The target was a DUF2493 domain-containing protein from Treponema, possibly a single domain of it: MAKLLVCGSRSITDSAWIFSQIEQYISEKNLEMSSLVIIEGGAKGVDSVAGNWAQSHGVTVEVHNADWARYGRGAGIRRNEEMVAAADFVLVLWDGSSRGTKNDIDLCRRNFKTFKVVKKLS

The starting binder was a nanobody, numbered sequentially along its chain: EVQLAESGGGLVEPGGSLRLSCAASGRTEGIIEMGWGRQAPGKQRELVATITRGGSTNYVDSVKGRFTISRDNAKNTVYLQMNSLKPEDTAVYYCNALWELRPDVWEFSWGQGTQVTVSS

Predicted structure:
């Protein structure tokens, strides 16, 4: 069972583009839809659209929401660490400037994860 | 595509040395950084050492002073010289590369691995 983390900038909302990037990466890594799990962080933008993609294709979604009430400003970082640790593959869709997405790239690098980064140009 | 081939693993006694090699082939002009990671039995992969195209290096604290990463530009080959080996260095060692597939798209991946065993 393969777990694909899809993460990215909150500013990226183009669903058709996000869907195409997810589908392309699944094909590139020869992942089986019937046993695939999408991991996403519950944020606006890429996270939410990835969840929508999974639902519309009958793919299991695993959402890791940040616990802002318990951890405050550190909640996002903690949630991202959980997601990266759980993932087999990571697809990062980045506007080139968002710091949360930059942190995800840094986490993937430090943890030696297999990942792809696509920077979306406006 | 970039393909990575590791070699040089083996069995060595504590305090010994090994030199790992990783040859890159294919579309190597896109490579930004190469490096080595390792995975001990039952553990997640961890970064060990990296070297950029320009020769800048970085190491995890546990290997500083003992391991040296180097690059042979003519052969597209990266080496890991491992000295003063300890039993805790036992792992499968994986070569990795960060490369740019096309403008604004890059990928990080790793090779098949080579076993290093440090034991009496």
């Amino acid at each position: 069972m393969a777990k694909l983390l899809v993460c990215g900038s909150r500013s990226i909302t183009d669903s058709a583009w996000i869907f195409s990037q997810i589908e392309q990466y699944i094909s590139e890594k020869n992942l089986e839809m019937s046993s695939l799990v999408i991991i996403e962080g519950g944020a606006k933008g890429v996270d939410s659209v990835a969840g929508n993609w999974a639902q519309s294709h009958g793919v299991t979604v695993e959402v890791h929401n940040a616990d802002w009430a318990r951890y405050g400003r550190g909640a996002g970082i903690r949630r991202n660490e959980e997601m990266v640790a759980a993932a087999d593959f990571v697809l990062v869709l980045w506007d080139g400037s968002s710091r949360g997405t930059k942190n995800d790239i840094d986490l993937c690098r430090r943890n030696f994860k297999t990942f792809k980064v696509v920077k979306k140009l406006s | 595509e970039v393909q990575l081939a590791e070699s040089g693993g083996g069995l060595v006694e504590p305090g010994g040395s090994l030199r790992l090699s990783c040859a890159a082939s294919g579309r190597t002009e896109g490579i930004i950084e190469m490096g080595w990671g390792r995975q001990a039995p039952g553990k997640q992969r961890e970064l060990v050492a990296t070297i950029t195209r320009g020769g800048s290096t970085n190491y995890v604290d546990s290997v500083k002073g003992r391991f040296t990463i180097s690059r042979d530009n003519a052969k597209n080959t990266v080496y890991l010289q491992m000295n003063s080996l300890k039993p805790e260095d036992t792992a499968v060692y994986y070569c990795n590369a960060l490369w740019e597939l096309r403008p604004d798209v890059w990928e990080f991946s790793w090779g098949q691995g080579t076993q290093v065993t440090v034991s009496s």

The site centred on a target strand running from F115 to K119, with a neighbouring loop and helix. The binder's CDR3 lay along the strand, where D104, W106 and F108 made backbone hydrogen bonds to target K119, V117 and F115, respectively. Binder N96 and framework residues R45, L47, Y94 and W110 surrounded the target's loop residue F112, while E33 in CDR1 formed a salt bridge with the target's helical R109. All structures and changes in binding described here were computed, not measured.

## Design 1

Once T50→Q + E107→N were in the sequence, predicted affinity was lower. Position 50, in CDR2, only grazed target R109 with either side chain. In CDR3, E107 had been close to the like-charged target E28 but also paired with target K29. Neutral asparagine gave up both, and losing the salt bridge may have mattered more.

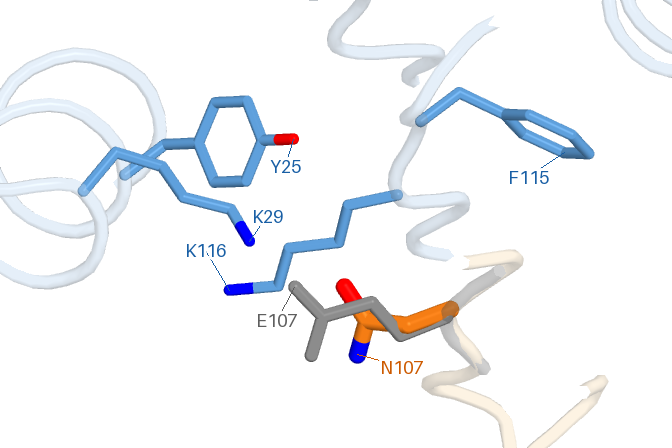
E107→N near target K29, F115 and K116, with the old side chain gray, the new one orange and target residues blue. In every panel, a dashed line is a polar contact in that particular model; the text goes by what most predictions agree on, which may be fewer bonds.

## Design 2

The swaps N96→I + D104→W + F108→E sharply lowered predicted affinity. No reliable pose emerged, so the new contacts were unknown. F108 had rested against target R109, F112 and F115, and a carboxylate was probably a poor substitute beside two aromatic rings.

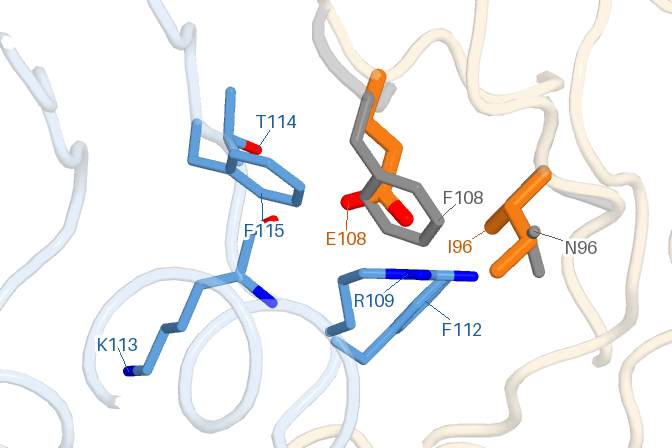
F108→E and N96→I with target R109, F112 and F115.

## Design 3

Carrying D104→G + W106→Y + E107→N, the binder was predicted to attach far less firmly, and its placement was uncertain. The swaps removed the side chains that paired with target K119 and K29 and shrank the ring against target V117. Glycine may also have loosened CDR3.

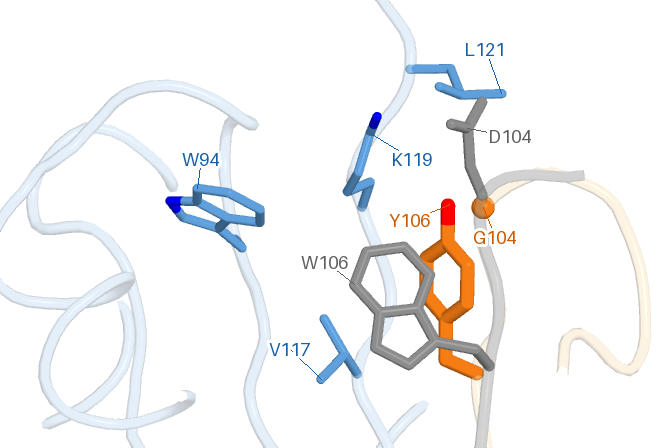
W106→Y and D104→G with target W94, V117 and K119.

## Design 4

When N96→F + D104→W + E107→Y were introduced, modelled binding was essentially unchanged. F96 still touched target F112. W104 kept the backbone bond to target K119 and reached target L121, while Y107 packed against and hydrogen-bonded to target E28 and K116. These gains may have offset the two lost salt bridges.

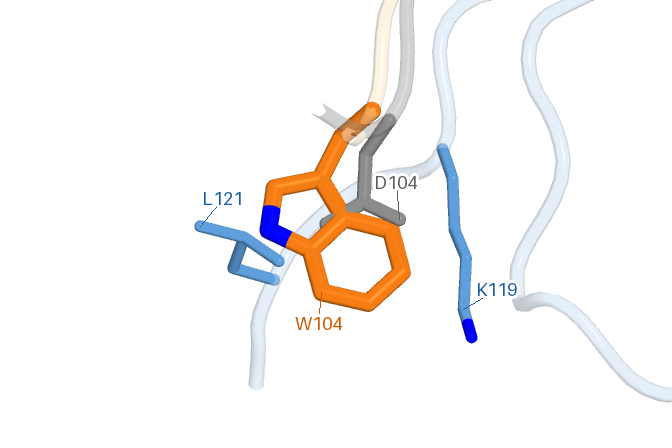
D104→W beside target K119 and L121.

## Design 5

With N96→R + V105→L + W106→D in place, predicted affinity was much lower, and no dependable complex formed in the model. Charges had replaced residues touching the nonpolar target F112 and V117, plausibly a larger disturbance than lengthening V105 against target K116 and V118.

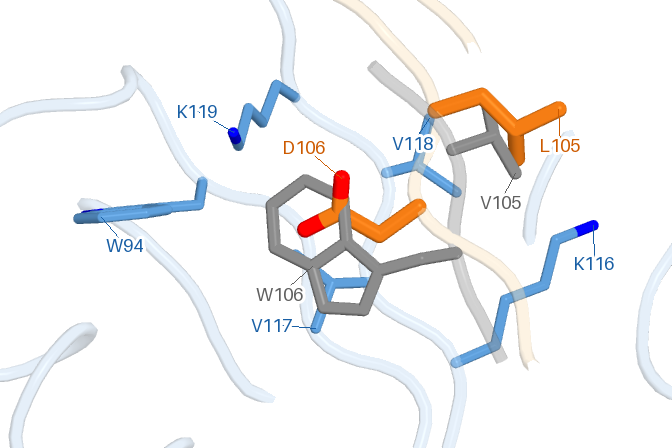
W106→D and V105→L along target K116, V117 and V118.

## Design 6

The pair E107→P + F108→R cut predicted affinity steeply and left the pose unresolved. Proline restricts the backbone and may have distorted the pairing with the target strand. Arginine meanwhile brought positive charge to a position beside target R109.

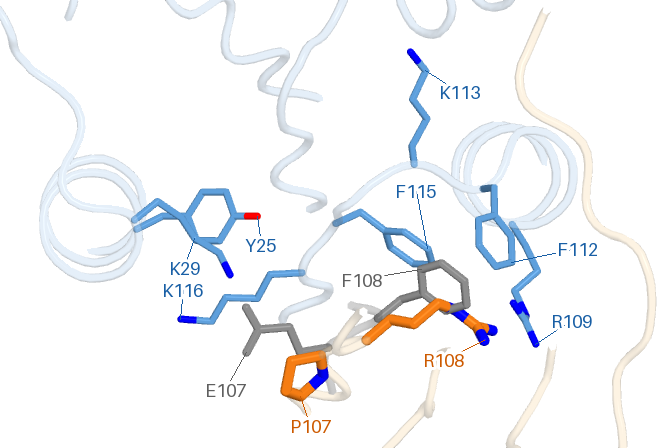
F108→R and E107→P laid onto the earlier design's pose, near target K29, R109 and F115.

## Design 7

Bearing E33→F + R102→N + W106→R, the binder was expected to hold less firmly. F33 lost the salt bridge to target R109, and R106 kept its backbone bond to target V117 but no longer packed there. Binder R45 left target F112, and D104 lost its salt bridge. Removing CDR3 R102's charge from beside target K116, and a new contact between binder E1 and target E28, apparently did not compensate.

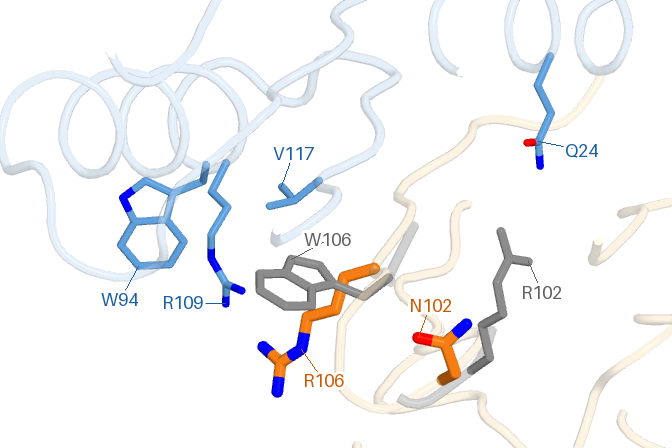
W106→R and R102→N with target Q24, W94 and V117.

## Design 8

Introducing E33→W + D104→V greatly weakened modelled binding, with no trustworthy pose. Both acids had formed salt bridges, to target R109 and K119. Since design 4 had tolerated losing the second, the swap at 33 was a reasonable suspect, though it was not tested alone.

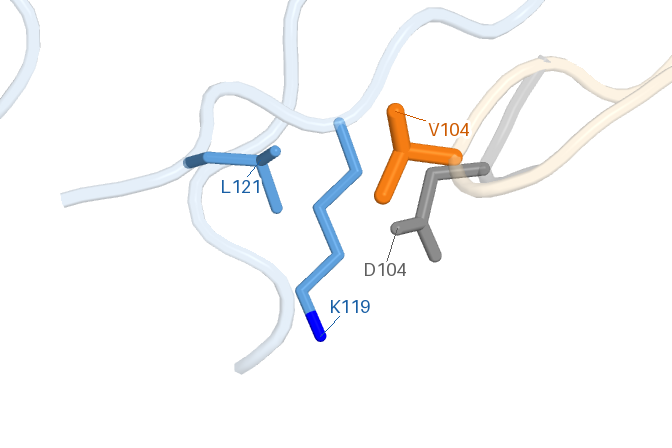
D104→V next to target K119 and L121.

## Design 9

Once N96→I + D104→N + F108→L were present, computed affinity was lower, and the binder could not be placed reliably. Asparagine kept aspartate's shape without its charge for target K119. Leucine stayed nonpolar but may have fitted differently against target F112 and F115.

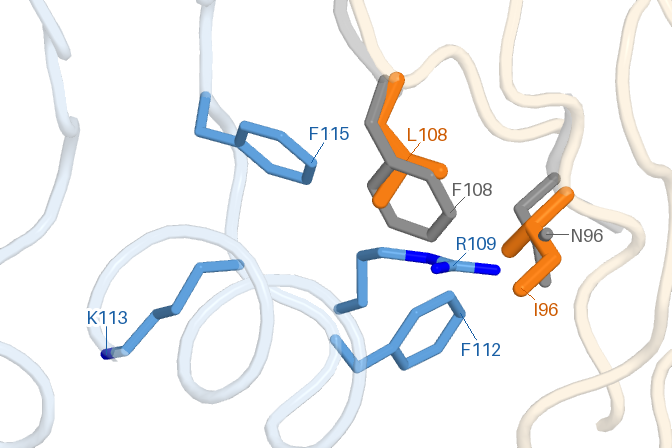
F108→L and N96→I near target R109, F112 and F115.

## Design 10

The swaps V105→I + F108→I reduced predicted affinity. Both preserved nonpolar character along the target strand, at K116 and V118 for the first and F115 for the second. The pose was too uncertain for contacts to explain the loss.

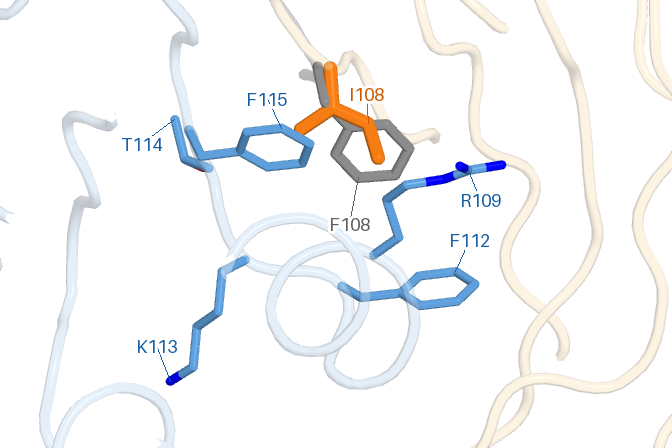
F108→I with target R109, F112 and F115.

## Design 11

Carrying L98→F + L101→A, the binder was predicted to attach more firmly, and both CDR3 swaps were carried forward. Neither leucine had made steady contact with the target. A101 made none either, but F98 reached target F115. This added aromatic packing was the likelier explanation, although the swaps were never separated.

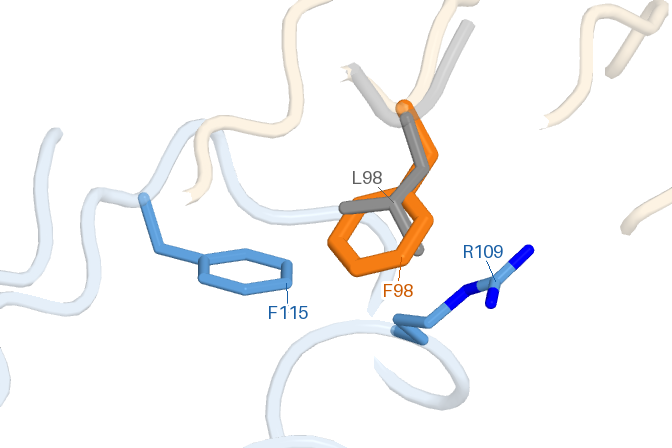
L98→F beside target R109 and F115.

## Design 12

When D104→V + V105→I + F108→Y were added to the new best design so far, modelled binding weakened. The backbone bonds survived, I105 and Y108 kept their predecessors' partners, and V104 additionally touched target L121. The contacts did not account for the decline.

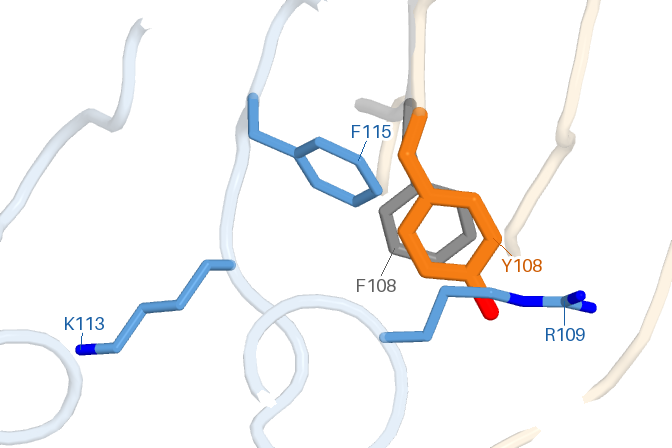
F108→Y near target R109, K113 and F115.

## Design 13

With V105→M + W106→Y in the sequence, predicted affinity was far lower, and no pose was convincing. The old residues had covered target K116, V117 and V118. As in design 3, tyrosine may have been a poor match for tryptophan's place against target V117.

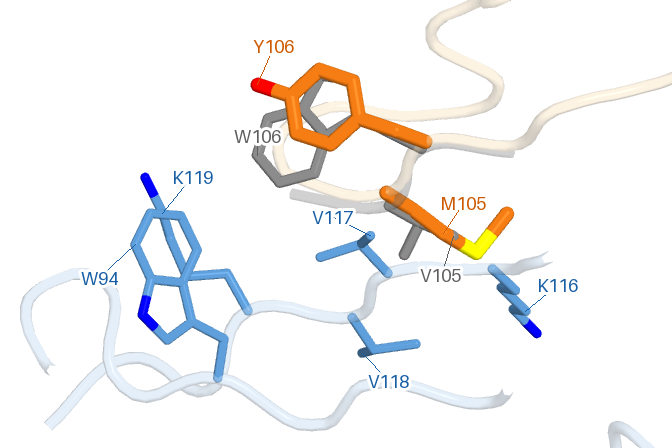
W106→Y and V105→M along target K116, V117 and V118.

## Design 14

Swapping F98→D + F108→L lowered predicted affinity severely and left the binder's position in doubt. Both rings packing on target F115 were gone, and one had become a charged group, which is costly to bury against a nonpolar surface.

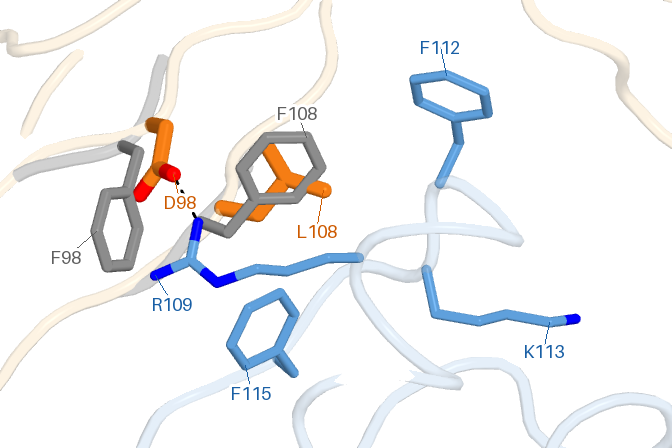
F108→L and F98→D with target R109, F112 and F115.

## Design 15

Bearing D104→I + W106→Y + F108→L, the binder was expected to attach much less firmly. All three residues that hydrogen-bonded to the target strand changed together. Without a reliable pose the cause was unclear, though tyrosine at 106 again accompanied a large loss.

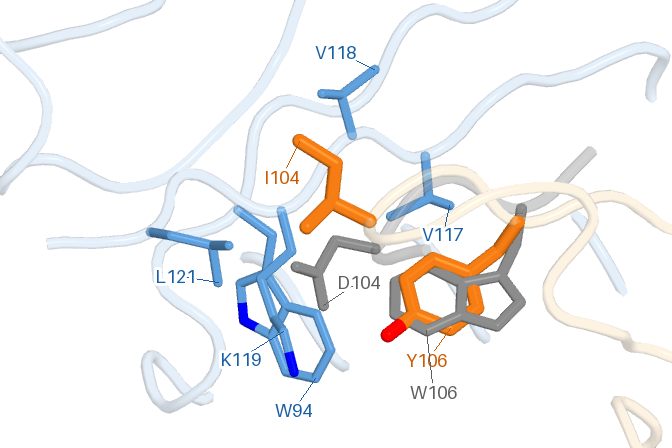
D104→I and W106→Y near target V117, K119 and L121.

## Design 16

Introducing E33→D + F108→W + S109→M weakened modelled binding. D33 kept the salt bridge to target R109, and W108 packed on that arginine as well as target F115. In CDR3, M109 only brushed target K29 and T114, as serine had. Nothing in these contacts explained the loss.

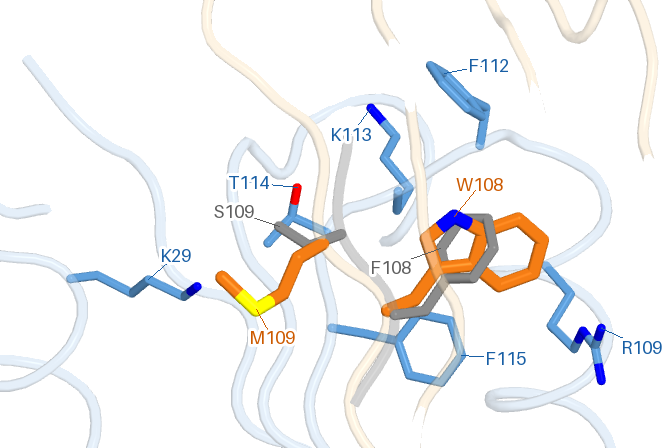
F108→W and S109→M with target K29, R109, T114 and F115.

## Design 17

Once V105→M + W106→M + F108→I were in the sequence, predicted affinity was much higher, and all three were kept. M105 packed on target K116 but not V118, M106 retained both packing and the backbone bond at target V117, and I108 touched target F115 without the earlier backbone bond. Elsewhere, binder L47 reached target R110, D104 reached target L121, and R102 was no longer close to target K116. Binder E107 lost its packing on that lysine, and W110 lost a hydrogen bond to the backbone of target F112.

Replacing two bulky rings may have let the binder settle differently. V105→M and F108→I had each appeared in weaker designs, so their value probably depended on their neighbours.

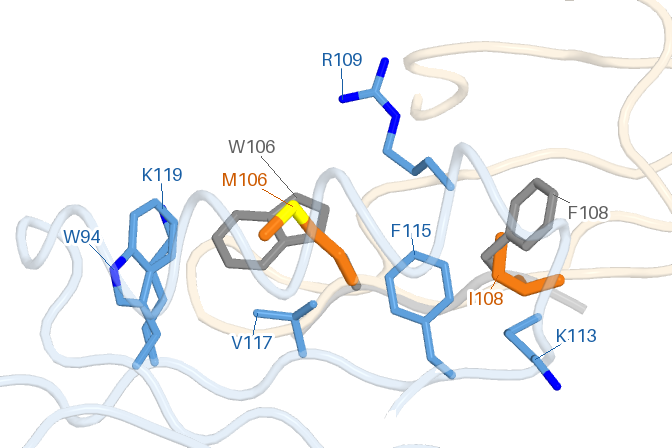
W106→M and F108→I with target W94, F115 and V117.

## Design 18

The swaps N96→L + D104→Y + M106→Y sharply reduced predicted affinity relative to design 17. The new residues kept their target partners, F112, L121 and V117 respectively, and both backbone bonds held. However, the pose shifted: binder L47 left target R110, and R102 returned to the like-charged target K116. The added bulk may have undone the earlier fit.

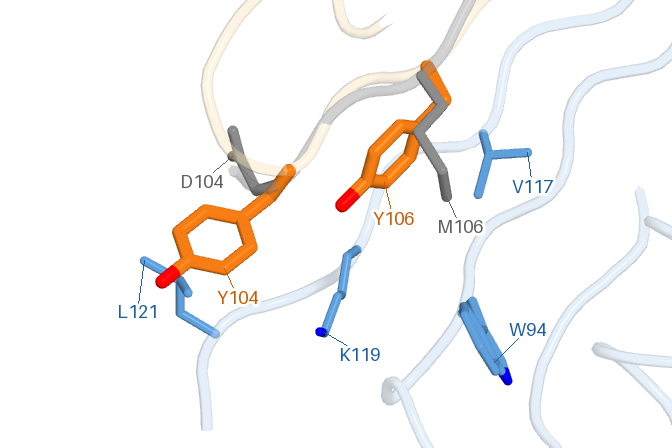
D104→Y and M106→Y with target V117, K119 and L121.

## What the target wants

The best design overall was design 17, which carried L98→F + L101→A + V105→M + W106→M + F108→I. It had a confidently modelled interface and far stronger predicted binding than the starting nanobody.

Its sequence was: EVQLAESGGGLVEPGGSLRLSCAASGRTEGIIEMGWGRQAPGKQRELVATITRGGSTNYVDSVKGRFTISRDNAKNTVYLQMNSLKPEDTAVYYCNAFWEARPDMMEISWGQGTQVTVSS

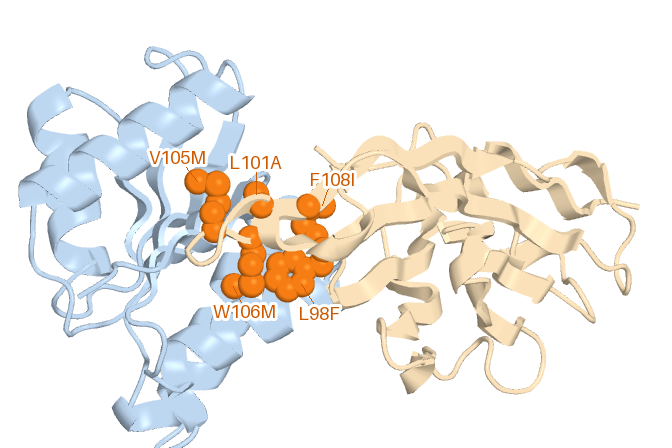
The whole final complex, with the target pale blue, the binder pale orange and side chains that differ from the start as orange spheres.

The predictions favored a CDR3 paired with the target strand through backbone bonds from binder 104 to target K119 and from binder 106 to target V117. Nonpolar side chains completed the fit: an aromatic at 98 against target I105, R109 and F115, flexible methionines at 105 and 106 against target K116 and V117, and, in that company, isoleucine at 108 against target F115. The best design also kept an acid at 33 for target R109, and binder R45, L47, N96 and W110 around target F112. Aspartate remained at 104, although its salt bridge appeared dispensable.

The predictions disfavored designs with a charge at 98, 106 or 108, tyrosine at 106, proline at 107 or an aromatic at 33. Because every swap came with others, these patterns described combinations more securely than single residues.